Client: The target is the putative ribosomal N-acetyltransferase YdaF from Methanobrevibacter: MILKSDDFILREWLESDAEDLYNYAKNPKIGPIAGWPPHKNVEYSLNIIKTVFSKKETYAIVFNDVAIGCVGLLIHPDCNHYWGDGSAELGYWVGEEYWNRGIATRASKLLINHAFNDLDIKQIYATYRKDNTQSKRVLEKLGFSYYTELKNINYLGYEFDEVAVILKK

The starting nanobody, numbered sequentially, is: QVQLVESGGGLVQAEGSLRLSCLVSGDTIFRNAMGWYRQAPGKQREFVARIYVLGITEYADSVRGRFTISKDNSKKTLYLQMGSLQPEDTAVYYCRLSGWFDYWGQGTQVTVSS

This is the structural model for those sequences.
Amino acid sequence: MILKSDDFILREWLESDAEDLYNYAKNPKIGPIAGWPPHKNVEYSLNIIKTVFSKKETYAIVFNDVAIGCVGLLIHPDCNHYWGDGSAELGYWVGEEYWNRGIATRASKLLINHAFNDLDIKQIYATYRKDNTQSKRVLEKLGFSYYTELKNINYLGYEFDEVAVILKK
Amino acid sequence: QVQLVESGGGLVQAEGSLRLSCLVSGDTIFRNAMGWYRQAPGKQREFVARIYVLGITEYADSVRGRFTISKDNSKKTLYLQMGSLQPEDTAVYYCRLSGWFDYWGQGTQVTVSS
Repeated sequence: MILKSDDFILREWLESDAEDLYNYAKNPKIGPIAGWPPHKNVEYSLNIIKTVFSKKETYAIVFNDVAIGCVGLLIHPDCNHYWGDGSAELGYWVGEEYWNRGIATRASKLLINHAFNDLDIKQIYATYRKDNTQSKRVLEKLGFSYYTELKNINYLGYEFDEVAVILKK
Repeated sequence: QVQLVESGGGLVQAEGSLRLSCLVSGDTIFRNAMGWYRQAPGKQREFVARIYVLGITEYADSVRGRFTISKDNSKKTLYLQMGSLQPEDTAVYYCRLSGWFDYWGQGTQVTVSS
């Protein structure tokens, strides 16, 4: 499936994206706030593409033929948290040099519309570490509302509180 | 990379008990749901039990009341306590870490004799 915006597309990840993935995901400002470590090398990134990003509804954000970020849906019961039937969980990240261009918001909107129109999803959840103001802003722009607080969530060996938010169809 | 290593399988008499363990190693990612699946010879892999990040559990109907899933984050270990075992529980049991990351263990054999 290819979903299109004015200046980027969403498509399935390819093994040939491994160098692009490494280039952005090695940056410690990207993964750790979302709970995953910076990528160590291209071989690590290739393995992530093959074993993690090969999931259904996990897309590369592609700008000028470069994979610059990721957006995906986990569909109940395969979510991290229990959300119930008809639910999905949204996640995304974008390379640092592409921040503040609305790309995360616009990419997520494409995937949200796909979820509601094509996947028979009734509501979408997302979580973000309470101090992650960038994710908070993106989710507010997308129309998500406060749902609950999740206490003492493990982020690379440290505990932080998360905010969970919901968007109903 | 995350690795999942199951242990605790073996041969047991019907009505017996076993406890399976799954040690999670590699990069420190414990923000995922975890679960147990099983596959008998010639059958498709089937869901057994799942535990979500905050501890809500789900069970397949065939094991509800007999099996208990739990985890110990400090030991990075997922458990499956299996009681009242029957020959139809014979299978290779797989640990799964799911969510944004999706990893499977190598499996451990459980054989229940009548």

Consultant: All structures and outcomes here are predicted, not measured.

Client: What does N32→H do? The binder's N32, in CDR1, only grazes the target's N80.

Consultant: The ranking is essentially unchanged, so the parent sequence stays. Histidine also just grazes N80, apparently adding little.

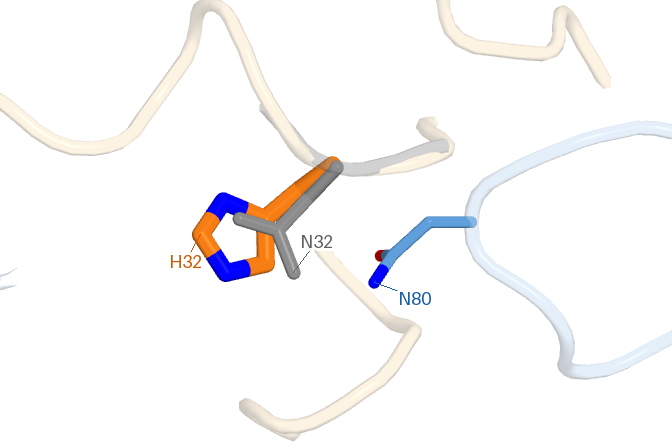
N32→H beside the target's N80, with the old side chain gray, the new one orange and target residues blue. In every panel, a dashed line is a polar contact in that particular model; the text counts only contacts that most of the models share.

Client: And F30→S? This CDR1 phenylalanine has no consistent target contact.

Consultant: It comes out level and is not kept. The pose shifts, bringing serine faintly against the target's L150 and I153. Contacts gained at its N154 and Y155 may offset others lost.

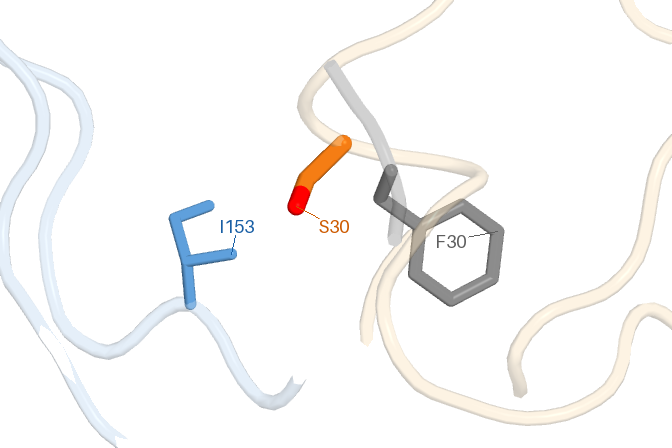
F30→S near the target's I153, with the old binder overlaid on the new pose.

Client: What about A33→Q, where the CDR1 alanine brushes the target's C79 and N80?

Consultant: It ranks higher and becomes the parent sequence. Glutamine hydrogen-bonds to the target backbone at P77 and C79, and the binder's R31 gains a hydrogen bond to the target's T127. The longer, polar side chain probably reaches loop backbone that alanine cannot engage.

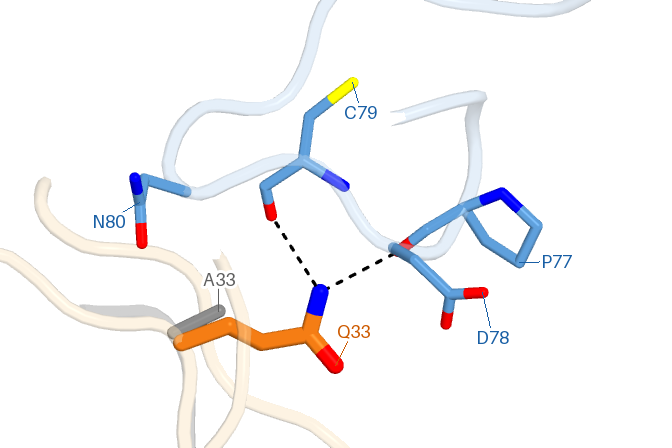
A33→Q with the target's P77, D78, C79 and N80.

Client: Next is I56→S/E58→R/F101→M/Y103→L. In CDR2, I56 and E58 rest against the target's Y82. In CDR3, F101 meets the target's V52, and Y103 hydrogen-bonds to its T51.

Consultant: This set comes out behind. Arginine hydrogen-bonds to Y82, but serine and methionine make only faint contact, and leucine none that lasts. Lost packing may outweigh the new bond, though no substitution is isolated.

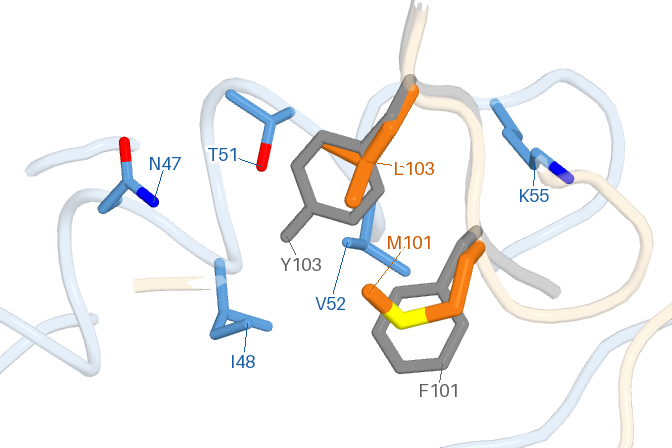
F101→M/Y103→L with the target's N47, I48, T51, V52 and K55.

Client: How does G99→Q/D102→T fare in CDR3? G99's backbone hydrogen-bonds to the target's K55, while D102 lightly touches K55 and T51.

Consultant: It ranks far lower. Glutamine lies against the target's L74 and D78 without the K55 bond, and threonine skims its T51 and V52. A side chain at 99 may displace the loop, but either substitution could contribute.

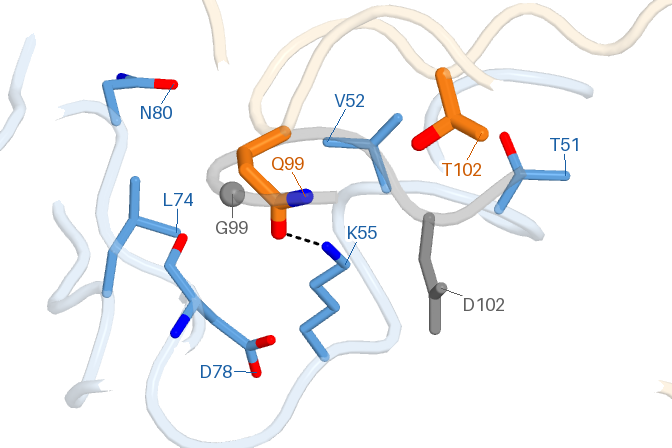
G99→Q/D102→T with the target's T51, V52, K55, L74, D78 and N80.

Client: And G99→Y alone, replacing that same K55-bonded glycine?

Consultant: The prediction puts it far behind. Tyrosine contacts the target's L74 and N80, but the K55 bond goes, and the binder's W100 loses the target's L73 and L90. Both replacements suggest that bulk here disturbs how CDR3 sits.

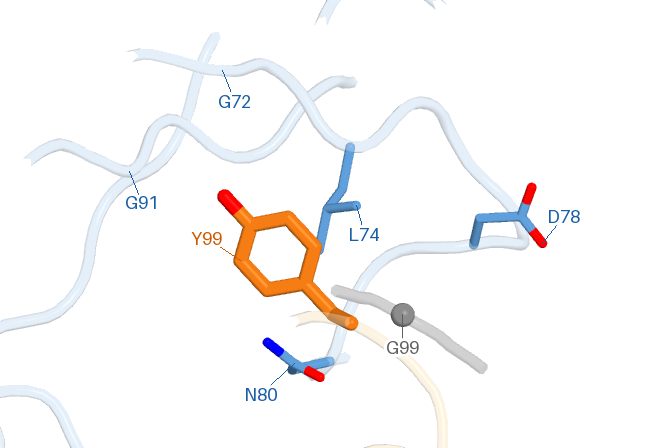
G99→Y with the target's G72, L74, D78, N80 and G91.

Client: What of R50→K/Y52→A/D102→L/Y103→H? In CDR2, R50 touches the target's P77, while Y52 hydrogen-bonds to P77's backbone and lies against H81 and Y82. D102 and Y103 sit by the target's T51.

Consultant: It ranks much lower, and no reliable binding arrangement emerges. Removing the ring at 52 is a plausible cause, but the substitutions cannot be separated.

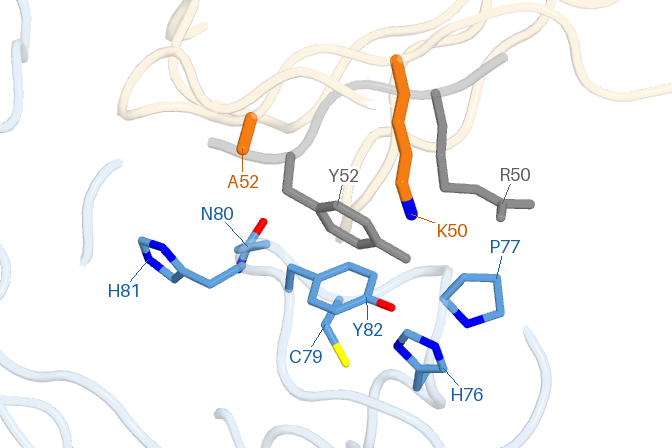
Y52→A/R50→K with the target's H76, P77, C79, N80, H81 and Y82.

Client: Then F101→S, at the phenylalanine against the target's V52?

Consultant: It makes no appreciable difference, and the parent sequence stands. Serine only brushes the target's V52 and K55, so the ring's packing seems dispensable.

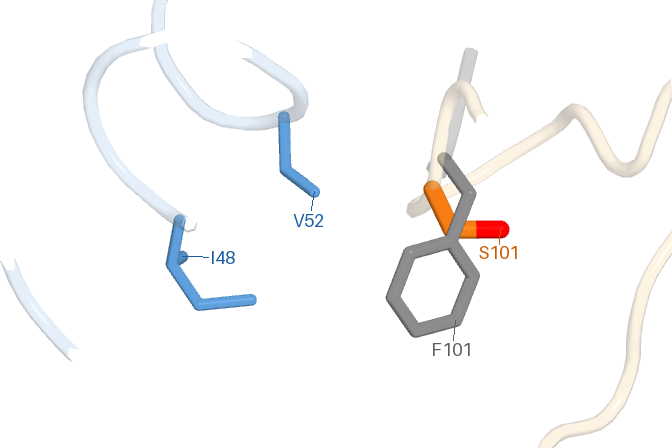
F101→S with the target's I48 and V52.

Client: Consider R50→W/Y52→M/W100→S/F101→L. R50 and Y52 meet the target's loop around P77, and F101 its V52. CDR3's W100 lies against the target's G72, L73, L74, L90 and G91.

Consultant: That falls far behind. The nanobody docks differently, with W50 and M52 against the target's Y155, S100 just reaching its K151, and L101 making no lasting contact. Losing both Y52 and W100 probably removes the original pose's support.

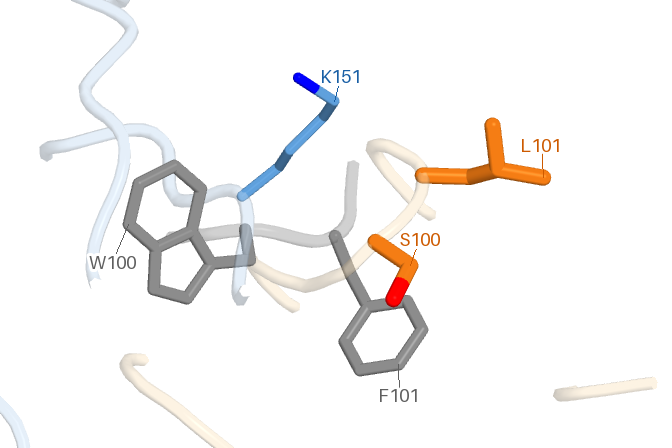
W100→S/F101→L near the target's K151, with the old binder overlaid on the new pose.

Client: What happens with only Y52→M, at the tyrosine contacting the target's P77, H81 and Y82?

Consultant: It ranks far lower, with no dependable pose. This substitution alone is enough to unsettle the modelled complex, presumably because methionine supplies neither the flat ring nor the hydrogen-bonding hydroxyl.

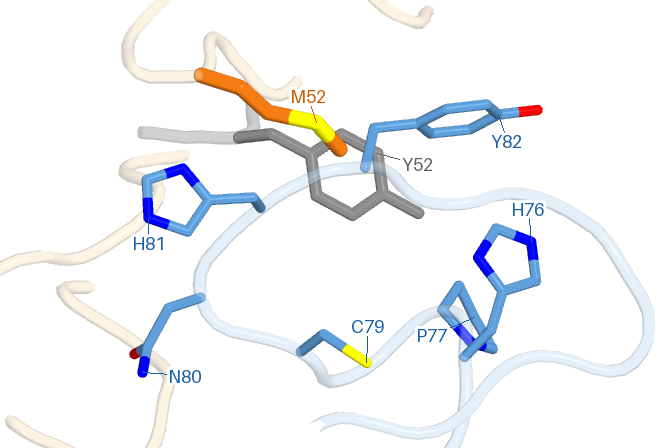
Y52→M with the target's H76, P77, C79, N80, H81 and Y82.

Client: How about T28→V/I56→V/S98→G/F101→S? CDR1's T28 grazes the target's L156, and CDR3's S98 its N80. I56 and F101 contact the target's Y82 and V52, respectively.

Consultant: The combination comes out ahead and is the new parent sequence. V28, V56 and G98 keep similar contacts, S101 touches only lightly, and the binder's Y52 gains the target's C79. These small differences do not clearly explain the gain, and F101→S alone is neutral.

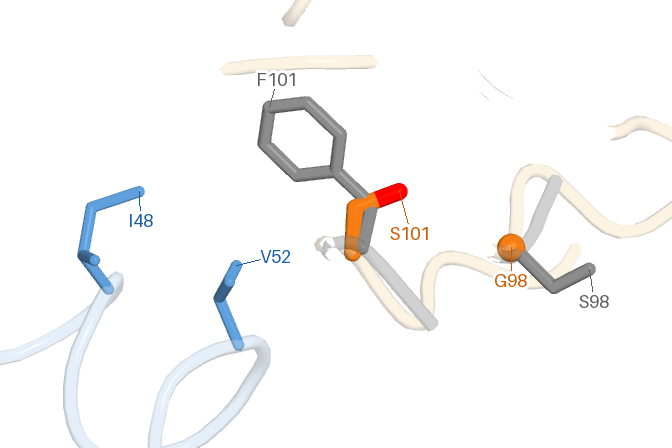
F101→S/S98→G with the target's I48 and V52.

Client: Now N32→D/Y52→K. N32 skims the target's N80, while Y52 hydrogen-bonds to its P77 backbone and lies along C79 through Y82.

Consultant: The pair ranks much lower. Aspartate hydrogen-bonds to N80, and lysine to the backbone of P77 and C79, yet the Y82 contact disappears. Hydrogen bonds seem a poor replacement for the ring, although N32→D may share responsibility.

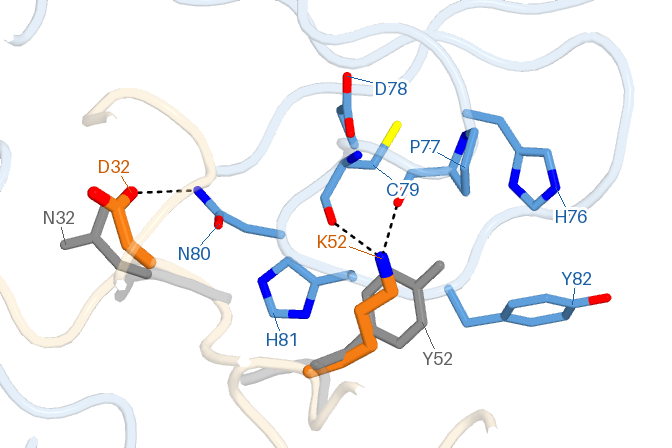
Y52→K/N32→D with the target's loop from H76 to Y82.

Client: And M34→L, at a CDR1 methionine with no regular target contact?

Consultant: It ties, leaving the parent sequence in place. Leucine also stays out of the interface, which likely explains why.

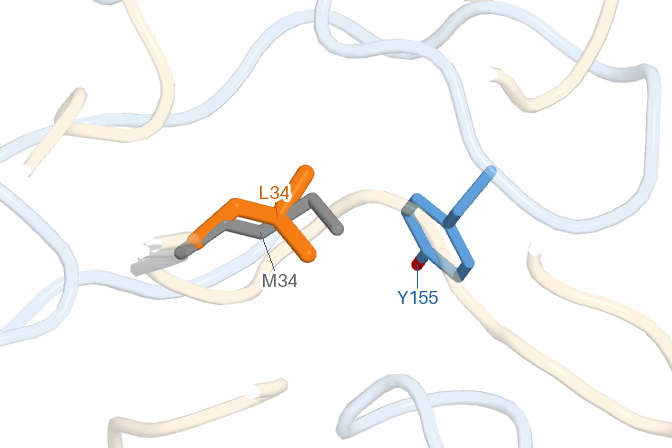
M34→L with the target's Y155.

Client: What comes of F30→S/V56→N? F30 has no stable contact, and V56 rests on the target's Y82.

Consultant: This ranks higher, and both are carried forward. Serine hydrogen-bonds to the target's N154 backbone, while asparagine keeps the Y82 contact. The pose shifts, and the binder's D27 engages the target's Y155 and L156. A closer CDR1 fit may help, but F30→S alone is neutral in round two, so credit cannot go to it alone.

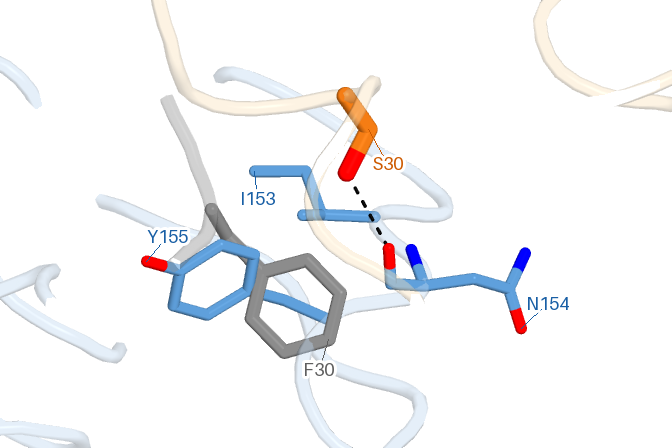
F30→S with the target's I153, N154 and Y155, and the old binder overlaid on the new pose.

Client: What about Q33→E/N56→V? Q33 hydrogen-bonds to the target backbone at P77, D78 and C79, and through its own backbone to N80. N56 touches the target's Y82.

Consultant: It comes out far behind. Valine still meets Y82, but glutamate keeps only the N80 interaction. Unlike glutamine, its charged side chain cannot donate hydrogen bonds to backbone carbonyls, and the target's D78 may repel it. That is the likelier cause, though it is not isolated.

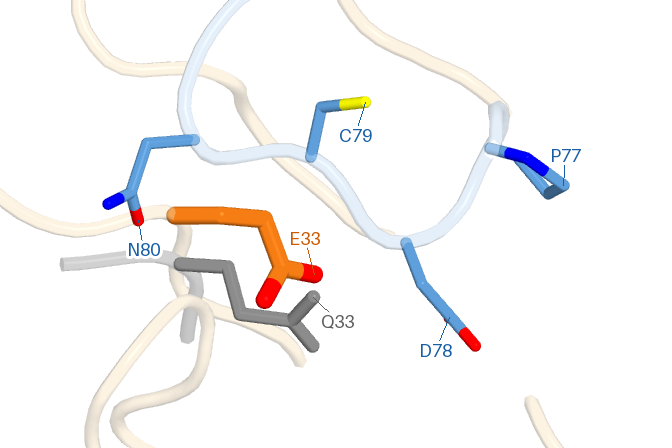
Q33→E with the target's P77, D78, C79 and N80.

Client: And R31→Y in CDR1? The arginine forms a salt bridge with the target's E162, hydrogen-bonds to its T127, and lies against I153, Y155 and F160.

Consultant: Tyrosine ranks lower. It keeps that packing and hydrogen-bonds to E162, but loses the salt bridge and the T127 bond. The site seems to favor positive charge as well as size.

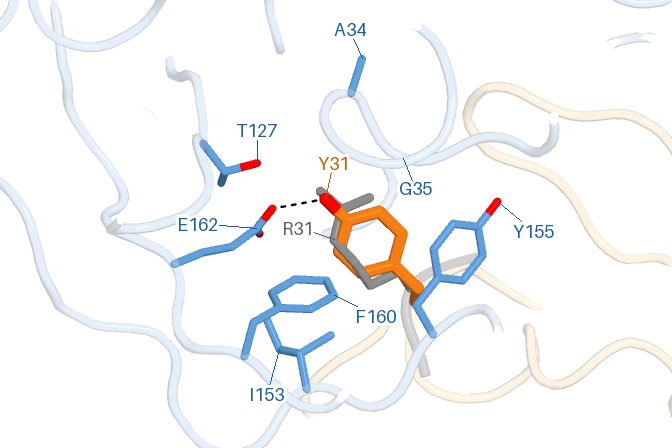
R31→Y with the target's A34, G35, T127, I153, Y155, F160 and E162.

Client: How does Q33→P/N56→V/S101→F/D102→E do? Q33 bonds to the target's loop around C79, and N56 meets its Y82. S101 grazes several target residues, including V52, while D102 hydrogen-bonds to the target's Y44, N47 and T51.

Consultant: It falls behind and is not kept. Proline touches N80 without hydrogen bonds, and valine stays against Y82. F101's backbone bonds to the target's K55, and E102 trades its bonds along the helix for a K55 salt bridge. The gains apparently fail to cover the losses, whose individual costs are unknown.

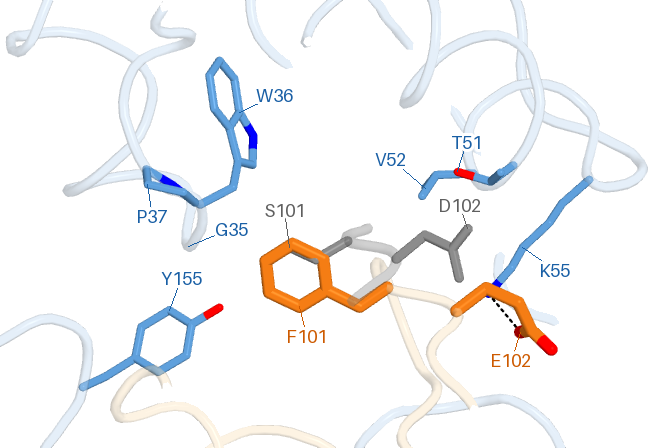
D102→E/S101→F with the target's G35, W36, P37, T51, V52, K55 and Y155.

Client: Which design is best overall?

Consultant: The one from round fourteen, carrying T28→V/F30→S/A33→Q/I56→N/S98→G/F101→S. It ranks far above the start, with a confidently predicted interface: QVQLVESGGGLVQAEGSLRLSCLVSGDVISRNQMGWYRQAPGKQREFVARIYVLGNTEYADSVRGRFTISKDNSKKTLYLQMGSLQPEDTAVYYCRLGGWSDYWGQGTQVTVSS

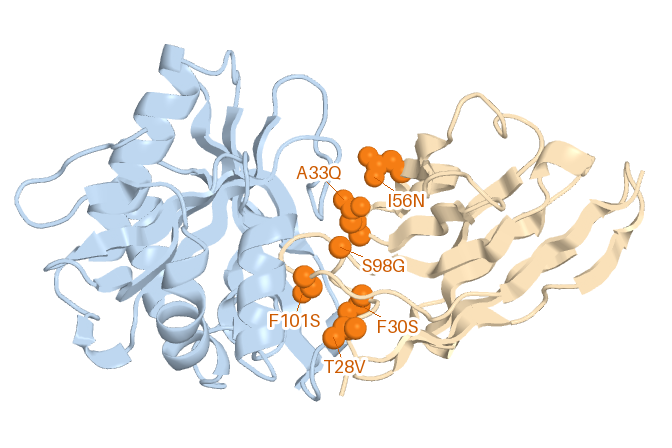
The whole final complex, with the target pale blue, the binder pale orange and side chains that differ from the start as orange spheres.

Client: So what does this target want from a binder?

Consultant: At the target's loop from P77 to Y82, the predictions favor an aromatic tyrosine at binder position 52 and a neutral hydrogen-bond donor, glutamine, at 33. Beside the target's E162, they favor the long, positive arginine at 31. Each has support from a single substitution.

In CDR3, they favor glycine at 99, next to a large W100 that lies against the target's strands at G72, L74 and G91. The best design also uses polar S30 and D27 to bond to the target backbone around N154 and L156, and D102 to bond to the helix at N47 and T51. Evidence for those positions and W100 is less direct.

Binder positions 32, 34 and 101 tolerate the single substitutions tried. The predictions argue against bulk at 99, removing the ring at 52, removing the charge at 31 and, less certainly, glutamate or proline at 33.